The starting design is an 82-residue minibinder that sits against a pyridoxamine 5'-phosphate oxidase N-terminal domain-containing protein from Gammaproteobacteria. Every structure and binding outcome described here is computed, not measured.

Starting design: GEVLDVPLNVELKPSDSNEMAAAKAAIAILQALEDVGLSKDEQKRQALAILEREFGGQPWYRLAKQAVRDIYDYDNFLLWGR

Target: MLTDDVLTSIEESVLCWLATVDVHGTPNVSPKEMFVAYGKGNQKTHILIANIASPNSVANIRANPAVCLSFVHVFKQKGFKLHGTARILNKDDASFAQKHQALYALTGDDFPFQRIIEIEVLKVNPILSPRYRLFPNTTEEEQIKSALDTYCVKNK

The binder's first helix lies across the target's Ile52, Ala53 and Pro55 and reaches the target loop running from Asp110 to Arg115, with salt bridges at both ends of that loop. Its second and third helices meet the start of a target helix at Pro55 and Asn56. The binder then ends in a long loop, which touches the same region and extends along target residues Ser30 to Met34. Each mutant is compared with the baseline, the best design up to that point, which at first is the starting design. All substitutions are in the binder.

Suppose Ile27→Asn were present. Would the design become a poorer binder? No, it is predicted to be about as good as before. In the first helix, asparagine rests against the target's Ile52 and Phe111 as isoleucine does, and adds a hydrogen bond to the backbone of target Pro112. Binder Gln31 loses its bonds to the target backbone, however, so gains and losses may cancel. Ile27 stays.

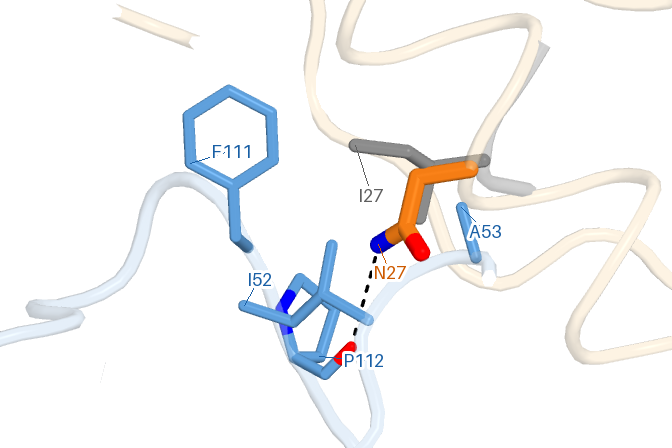
Ile27→Asn near target Ile52, Phe111 and Pro112, with the old side chain gray, the new one orange and target residues blue. These views use one predicted model apiece and draw its polar contacts as dashes; only those that persist from model to model count as bonds in the text.

What happens to binding in the Leu78→Glu mutant? It is predicted to go down. Leucine, in the terminal loop, lies against the target's Pro31 and Glu33, whereas glutamate hydrogen-bonds to the target stretch from Ile52 to Ser54. Binder Lys13 and Lys24 also lose their salt bridges to target Asp110, suggesting that the new bonds come at too high a price. Leu78 is kept.

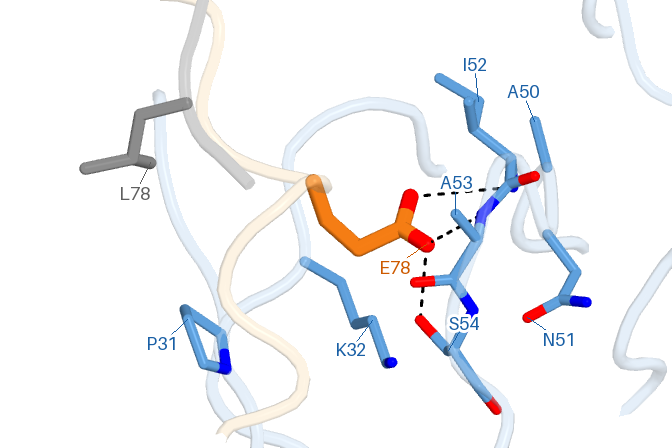
Leu78→Glu with target Pro31 and Ile52 to Ser54, the old binder laid onto the new pose.

Will Asp75→Phe let the binder engage the target more strongly? No, far less strongly, according to the prediction. This loop aspartate hydrogen-bonds to the backbones and side chains of the target's Asn56 and Ser57, near the start of a helix, where a negative charge is generally welcome. A bulky ring cannot supply those bonds, which may be why the mutant cannot be placed reliably on the target. Asp75 remains.

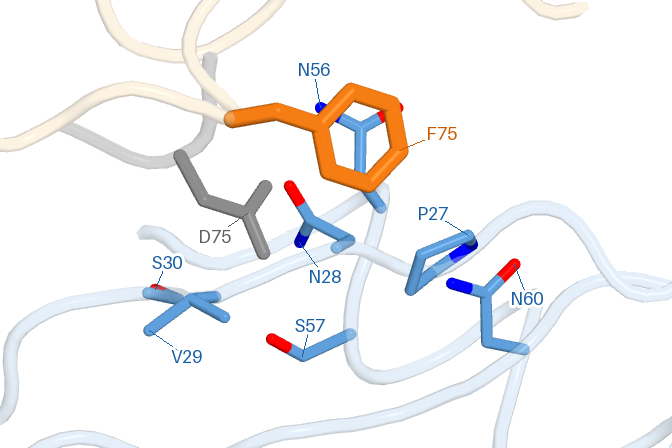
Asp75→Phe with target Ser30, Asn56 and Ser57, the mutant laid onto the earlier design's pose.

How would you describe the impact of Glu34→Thr on binding? Negative, as modelled. Glutamate in the first helix forms a salt bridge with the target's Arg115. The shorter, neutral threonine still touches that arginine but cannot pair with its charge, which probably accounts for the decline. The baseline keeps Glu34.

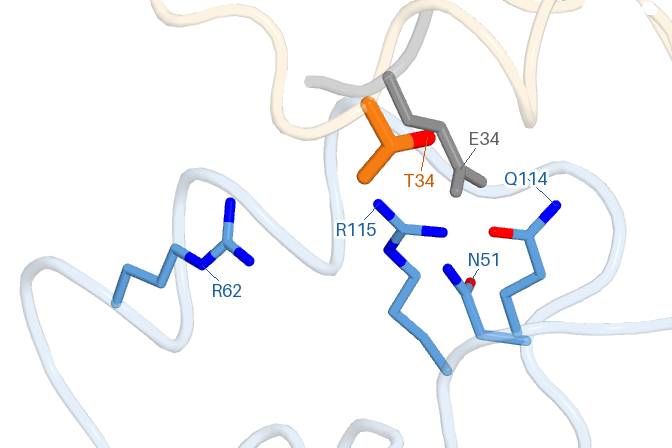
Glu34→Thr with target Asn51, Gln114 and Arg115.

Does Tyr72→Leu give the target a stronger partner than the baseline? No, an equivalent one is predicted. Leucine in the third helix gives up tyrosine's contact with target Pro55 but retains the backbone hydrogen bond to target Asn56. The ring therefore seems to contribute little, and the substitution is not carried forward.

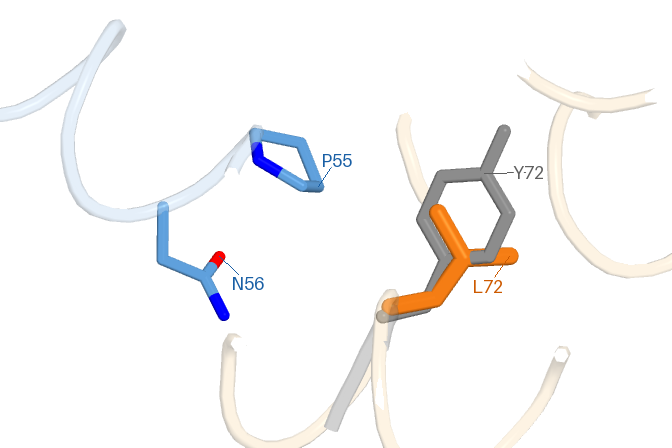
Tyr72→Leu beside target Pro55 and Asn56.

Which better describes the Leu30→Tyr mutant: a stronger binder than the baseline, or a weaker one? A much stronger binder, by prediction. Leucine in the first helix touches the target's Ala53 and Pro55. Tyrosine keeps both, reaches target Ile52 and hydrogen-bonds to target Asn51, while binder Glu34 gains hydrogen bonds to target Asn51 and Gln114. A large ring with a polar tip appears to suit this nonpolar patch and its polar rim, even though the terminal loop sheds some contacts. Tyr30 enters the baseline.

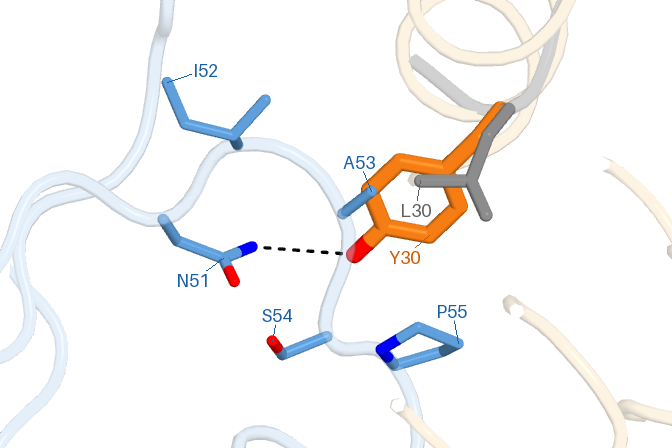
Leu30→Tyr against target residues Asn51 to Pro55.

Suppose Met20→Leu were present. Would this make a poorer binder? No, it is expected to be about as good. Either side chain leans from the first helix onto the target's Phe111, so the two nonpolar residues seem interchangeable against that ring. Met20 is retained.

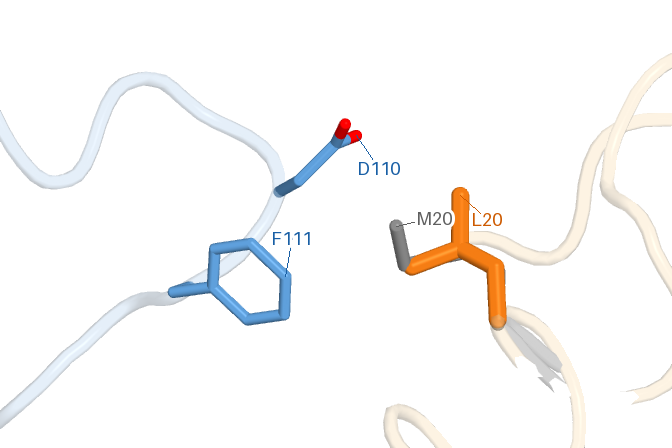
Met20→Leu near target Asp110 and Phe111.

What happens to binding in the Leu78→Tyr mutant? It is predicted to stay put. Tyrosine preserves the loop's contact with target Pro31 and trades target Glu33 for Leu15. The site apparently accepts a large uncharged side chain more readily than it does glutamate, but the baseline keeps leucine.

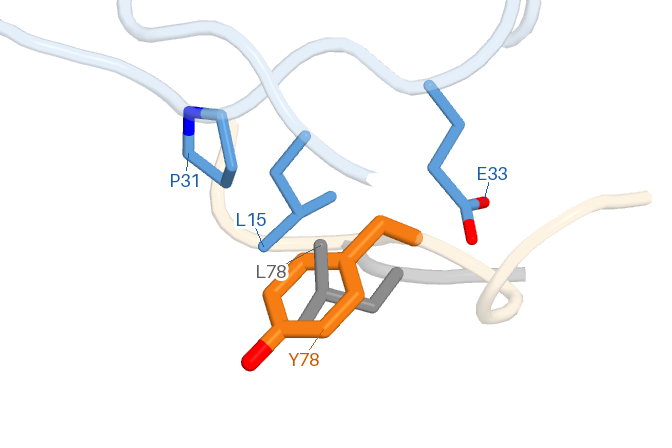
Leu78→Tyr with target Leu15, Pro31 and Glu33.

Will Lys24→His let the binder engage the target more strongly? No, about as strongly in the prediction. Lysine in the first helix makes a salt bridge with the target's Asp110, while histidine only grazes target Asp110 and Phe111. That bridge seems dispensable, perhaps because binder Lys13 pairs with the same aspartate. Lys24 stays.

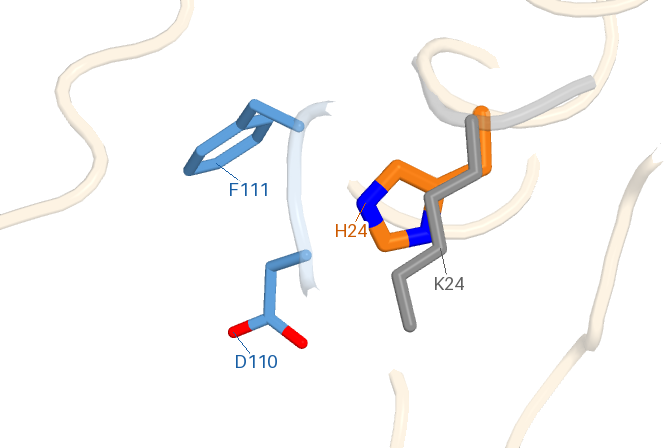
Lys24→His beside target Asp110 and Phe111.

How would you describe the impact of Tyr74→Gly on binding? Positive, as computed. The loop tyrosine makes only glancing contact with the target's Asn28 and Asn56, whereas glycine's backbone hydrogen-bonds to Asn28. Binder Asp75 also gains a salt bridge to target Lys32, and binder Ile71 a backbone hydrogen bond to target Asn56. Glycine's small size and flexibility may let the loop settle more closely. Gly74 joins Tyr30 in the baseline.

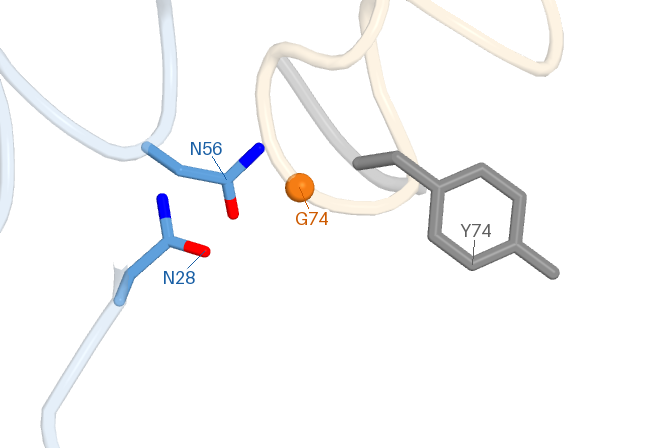
Tyr74→Gly with target Asn28 and Asn56.

Could you check whether Ile71→Leu gives the target a stronger partner? The prediction is an equivalent one. Both isomers sit in the third helix against the target's Ala53 and Pro55, with the same backbone hydrogen bond to Asn56. Some extra packing by the terminal loop brings no evident benefit, and Ile71 is kept.

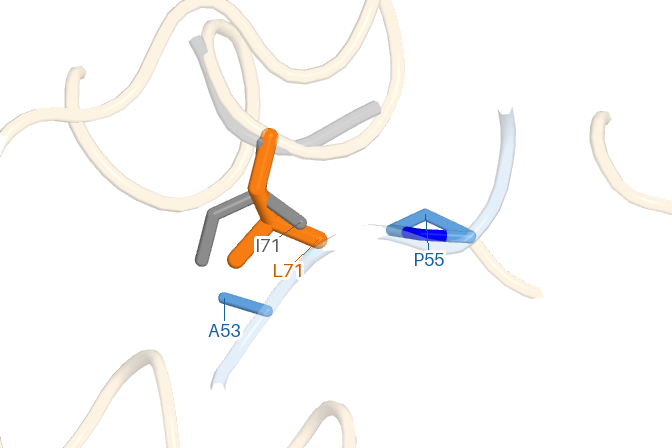
Ile71→Leu against target Ala53 and Pro55.

Is the Tyr72→Trp mutant a stronger binder than the baseline, or a weaker one? Neither; it is predicted to bind equivalently. Tryptophan repeats tyrosine's contact with target Pro55 and its backbone bond to target Asn56. Together with the leucine result, this suggests that side-chain size matters little here. Tyr72 remains.

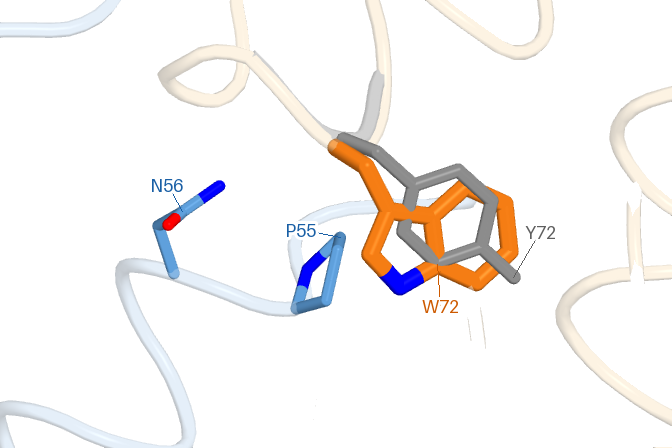
Tyr72→Trp beside target Pro55 and Asn56.

Suppose Asp41→Lys were present. Would the design bind more poorly? No, its computed binding is about the same. Neither residue holds a lasting contact with the target from this spot in the second helix, which probably explains why reversing the charge has so little effect. The baseline is unchanged.

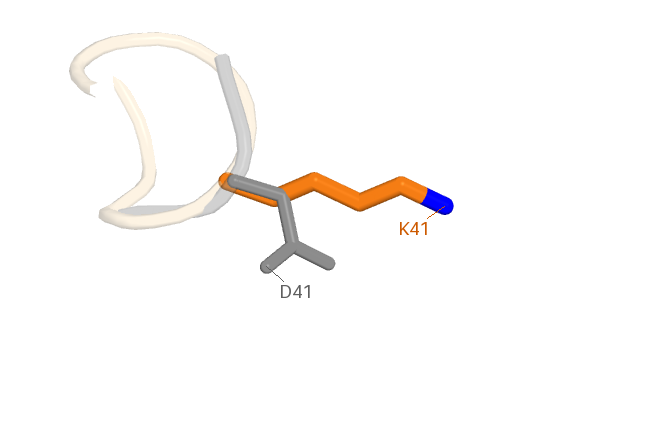
Asp41→Lys, with no target residue close enough to be drawn.

What happens to binding in the Gly74→Gln mutant? It is expected to go down. Glutamine keeps the backbone bond to target Asn28 and adds side-chain contacts with it, while binder Ile71 loses its backbone bond to target Asn56. The contacts alone do not clearly explain the result. Since glycine also outperforms tyrosine, the loop may fit best without a side chain here, and Gly74 stays.

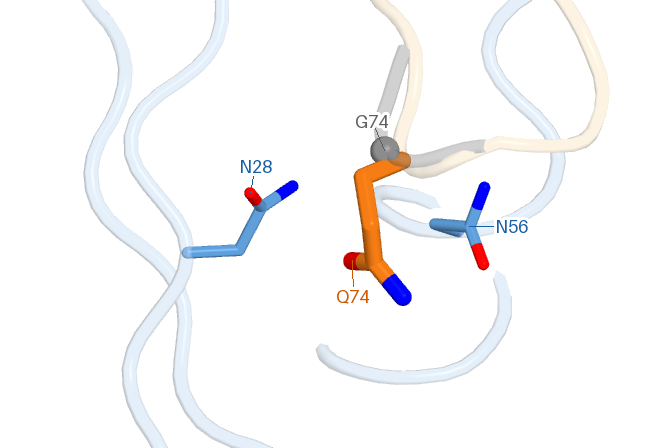
Gly74→Gln with target Asn28 and Asn56.

Will Leu79→Ile let the binder engage the target more strongly? No, about as strongly, as modelled. Both loop residues touch the target's Phe111 and hydrogen-bond through their backbone to its Glu33, so the position of the side-chain branch seems unimportant. Leu79 is retained.

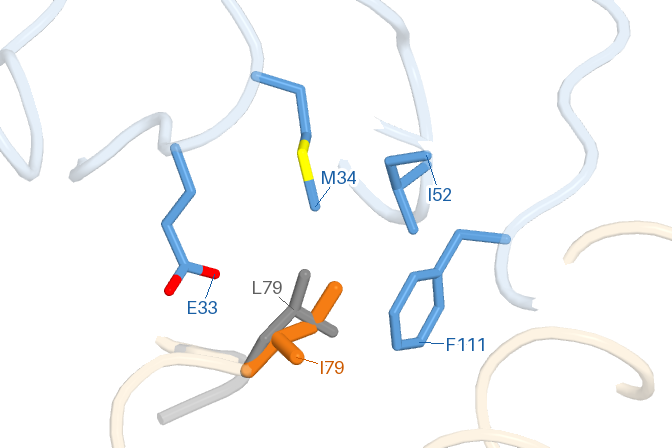
Leu79→Ile among target Glu33, Met34, Ile52 and Phe111.

How would you describe the impact of Lys40→Leu on binding? The predicted impact is positive. Lysine in the second helix touches and hydrogen-bonds to the target's Asn56. Leucine gives up that bond but nestles against both Asn56 and the neighbouring Pro55. Covering the nonpolar proline ring plausibly outweighs the lost bond, as well as the loss of binder Ile71's backbone bond to Asn56. Leu40 is carried into the baseline.

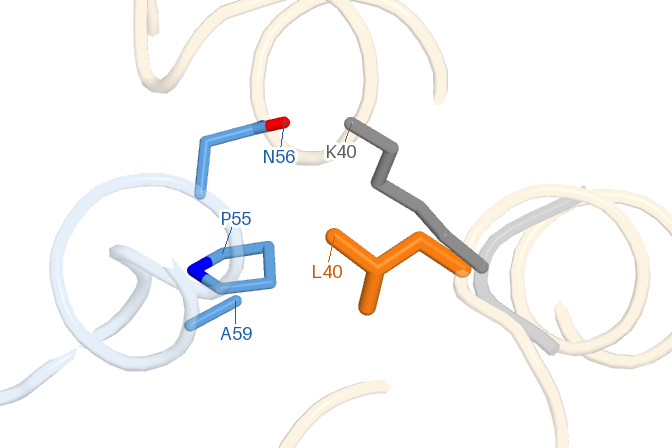
Lys40→Leu near target Pro55, Asn56 and Ala59.

Does Asp35→Asn give the target a stronger partner than the baseline? No, an equivalent one is expected. In the loop after the first helix, a salt bridge to target Arg115 becomes a hydrogen bond. A neutral polar partner appears to be enough for that arginine, and Asp35 stays.

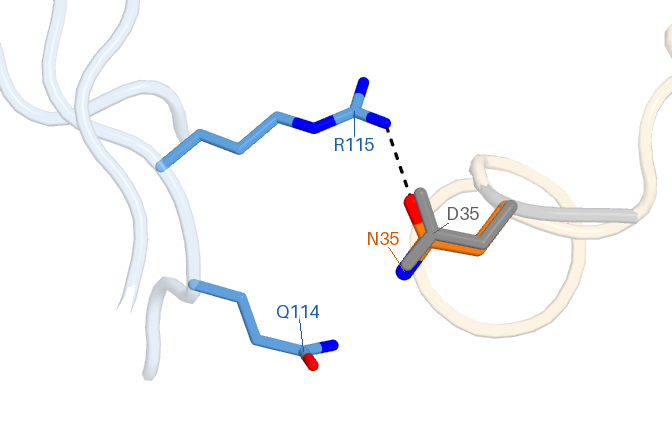
Asp35→Asn beside target Gln114 and Arg115.

Which better describes the Asp75→Asn mutant: a stronger binder than the baseline, or a weaker one? A far weaker one, by prediction. Aspartate pairs with target Lys32 and hydrogen-bonds to target Asn56 and Ser57, but asparagine keeps no stable contact. The backbone bonds from binder Tyr72 and Gly74 disappear too. Because the two side chains are nearly the same size, the charged carboxylate is probably what matters. Asp75 is kept.

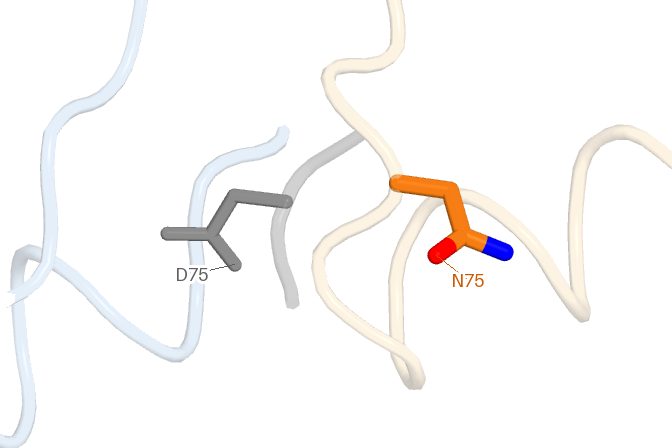
Asp75→Asn, the old binder laid onto the new pose, with no target residue near enough to draw.

Suppose Asp75→His were present. Would the design become a poorer binder? Yes, a far poorer one is predicted. Histidine sustains none of aspartate's contacts, and the losses spread: binder Tyr30 parts from target Ile52, and binder Leu40 and Tyr72 from target Asn56. This again suggests that the carboxylate helps seat the wider interface. The baseline retains Asp75.

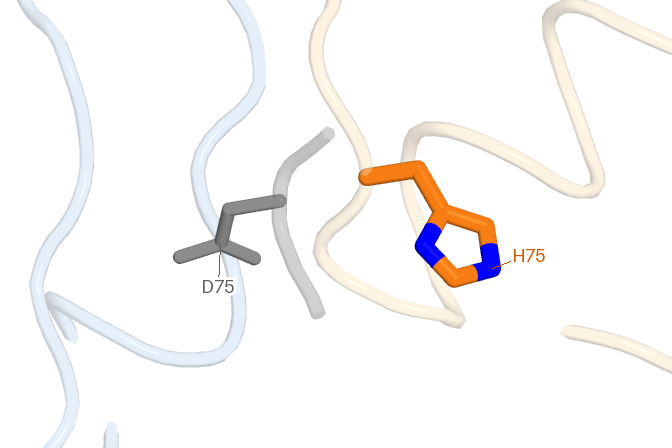
Asp75→His, the old binder laid onto the new pose, with no target residue near enough to draw.

The best design overall carries Leu30→Tyr, Lys40→Leu and Tyr74→Gly. It is predicted to bind far better than the starting design, and its interface is modelled with confidence.

Final design: GEVLDVPLNVELKPSDSNEMAAAKAAIAIYQALEDVGLSLDEQKRQALAILEREFGGQPWYRLAKQAVRDIYDGDNFLLWGR

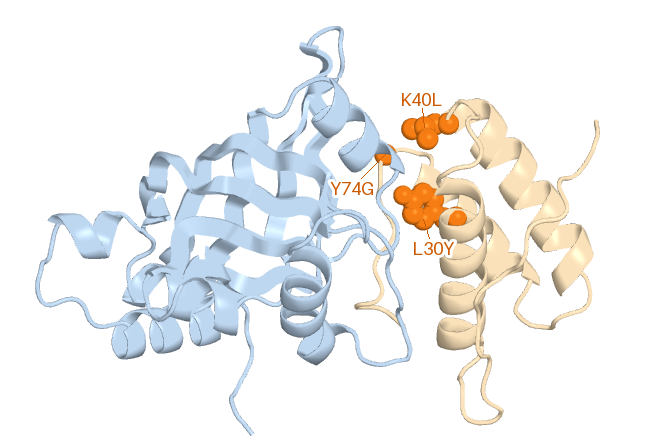
The whole final complex, with the target pale blue, the binder pale orange and the side chains that differ from the start as orange spheres.

Against this target, the predictions favor above all an aspartate at binder position 75, bonded to the target's Asn56 and Ser57 and paired with its Lys32. They prefer glycine next door at 74, where the backbone meets target Asn28. Around the target's Ile52, Ala53 and Pro55 they favor nonpolar cover from the binder: tyrosine at 30, which also bonds to target Asn51, leucine at 40, and isoleucine or leucine at 71. Glutamate is preferred to threonine at binder position 34, where it pairs with target Arg115 in the starting design and bonds to target Asn51 and Gln114 in the final one.

The predictions leave some freedom among large uncharged side chains at binder positions 20, 72, 78 and 79, and are indifferent to the substitutions tried at 24, 27, 35 and 41. What they argue against is a negative charge at 78, a sizeable side chain at 74 and, most strongly, replacing Asp75, even with something as similar as asparagine.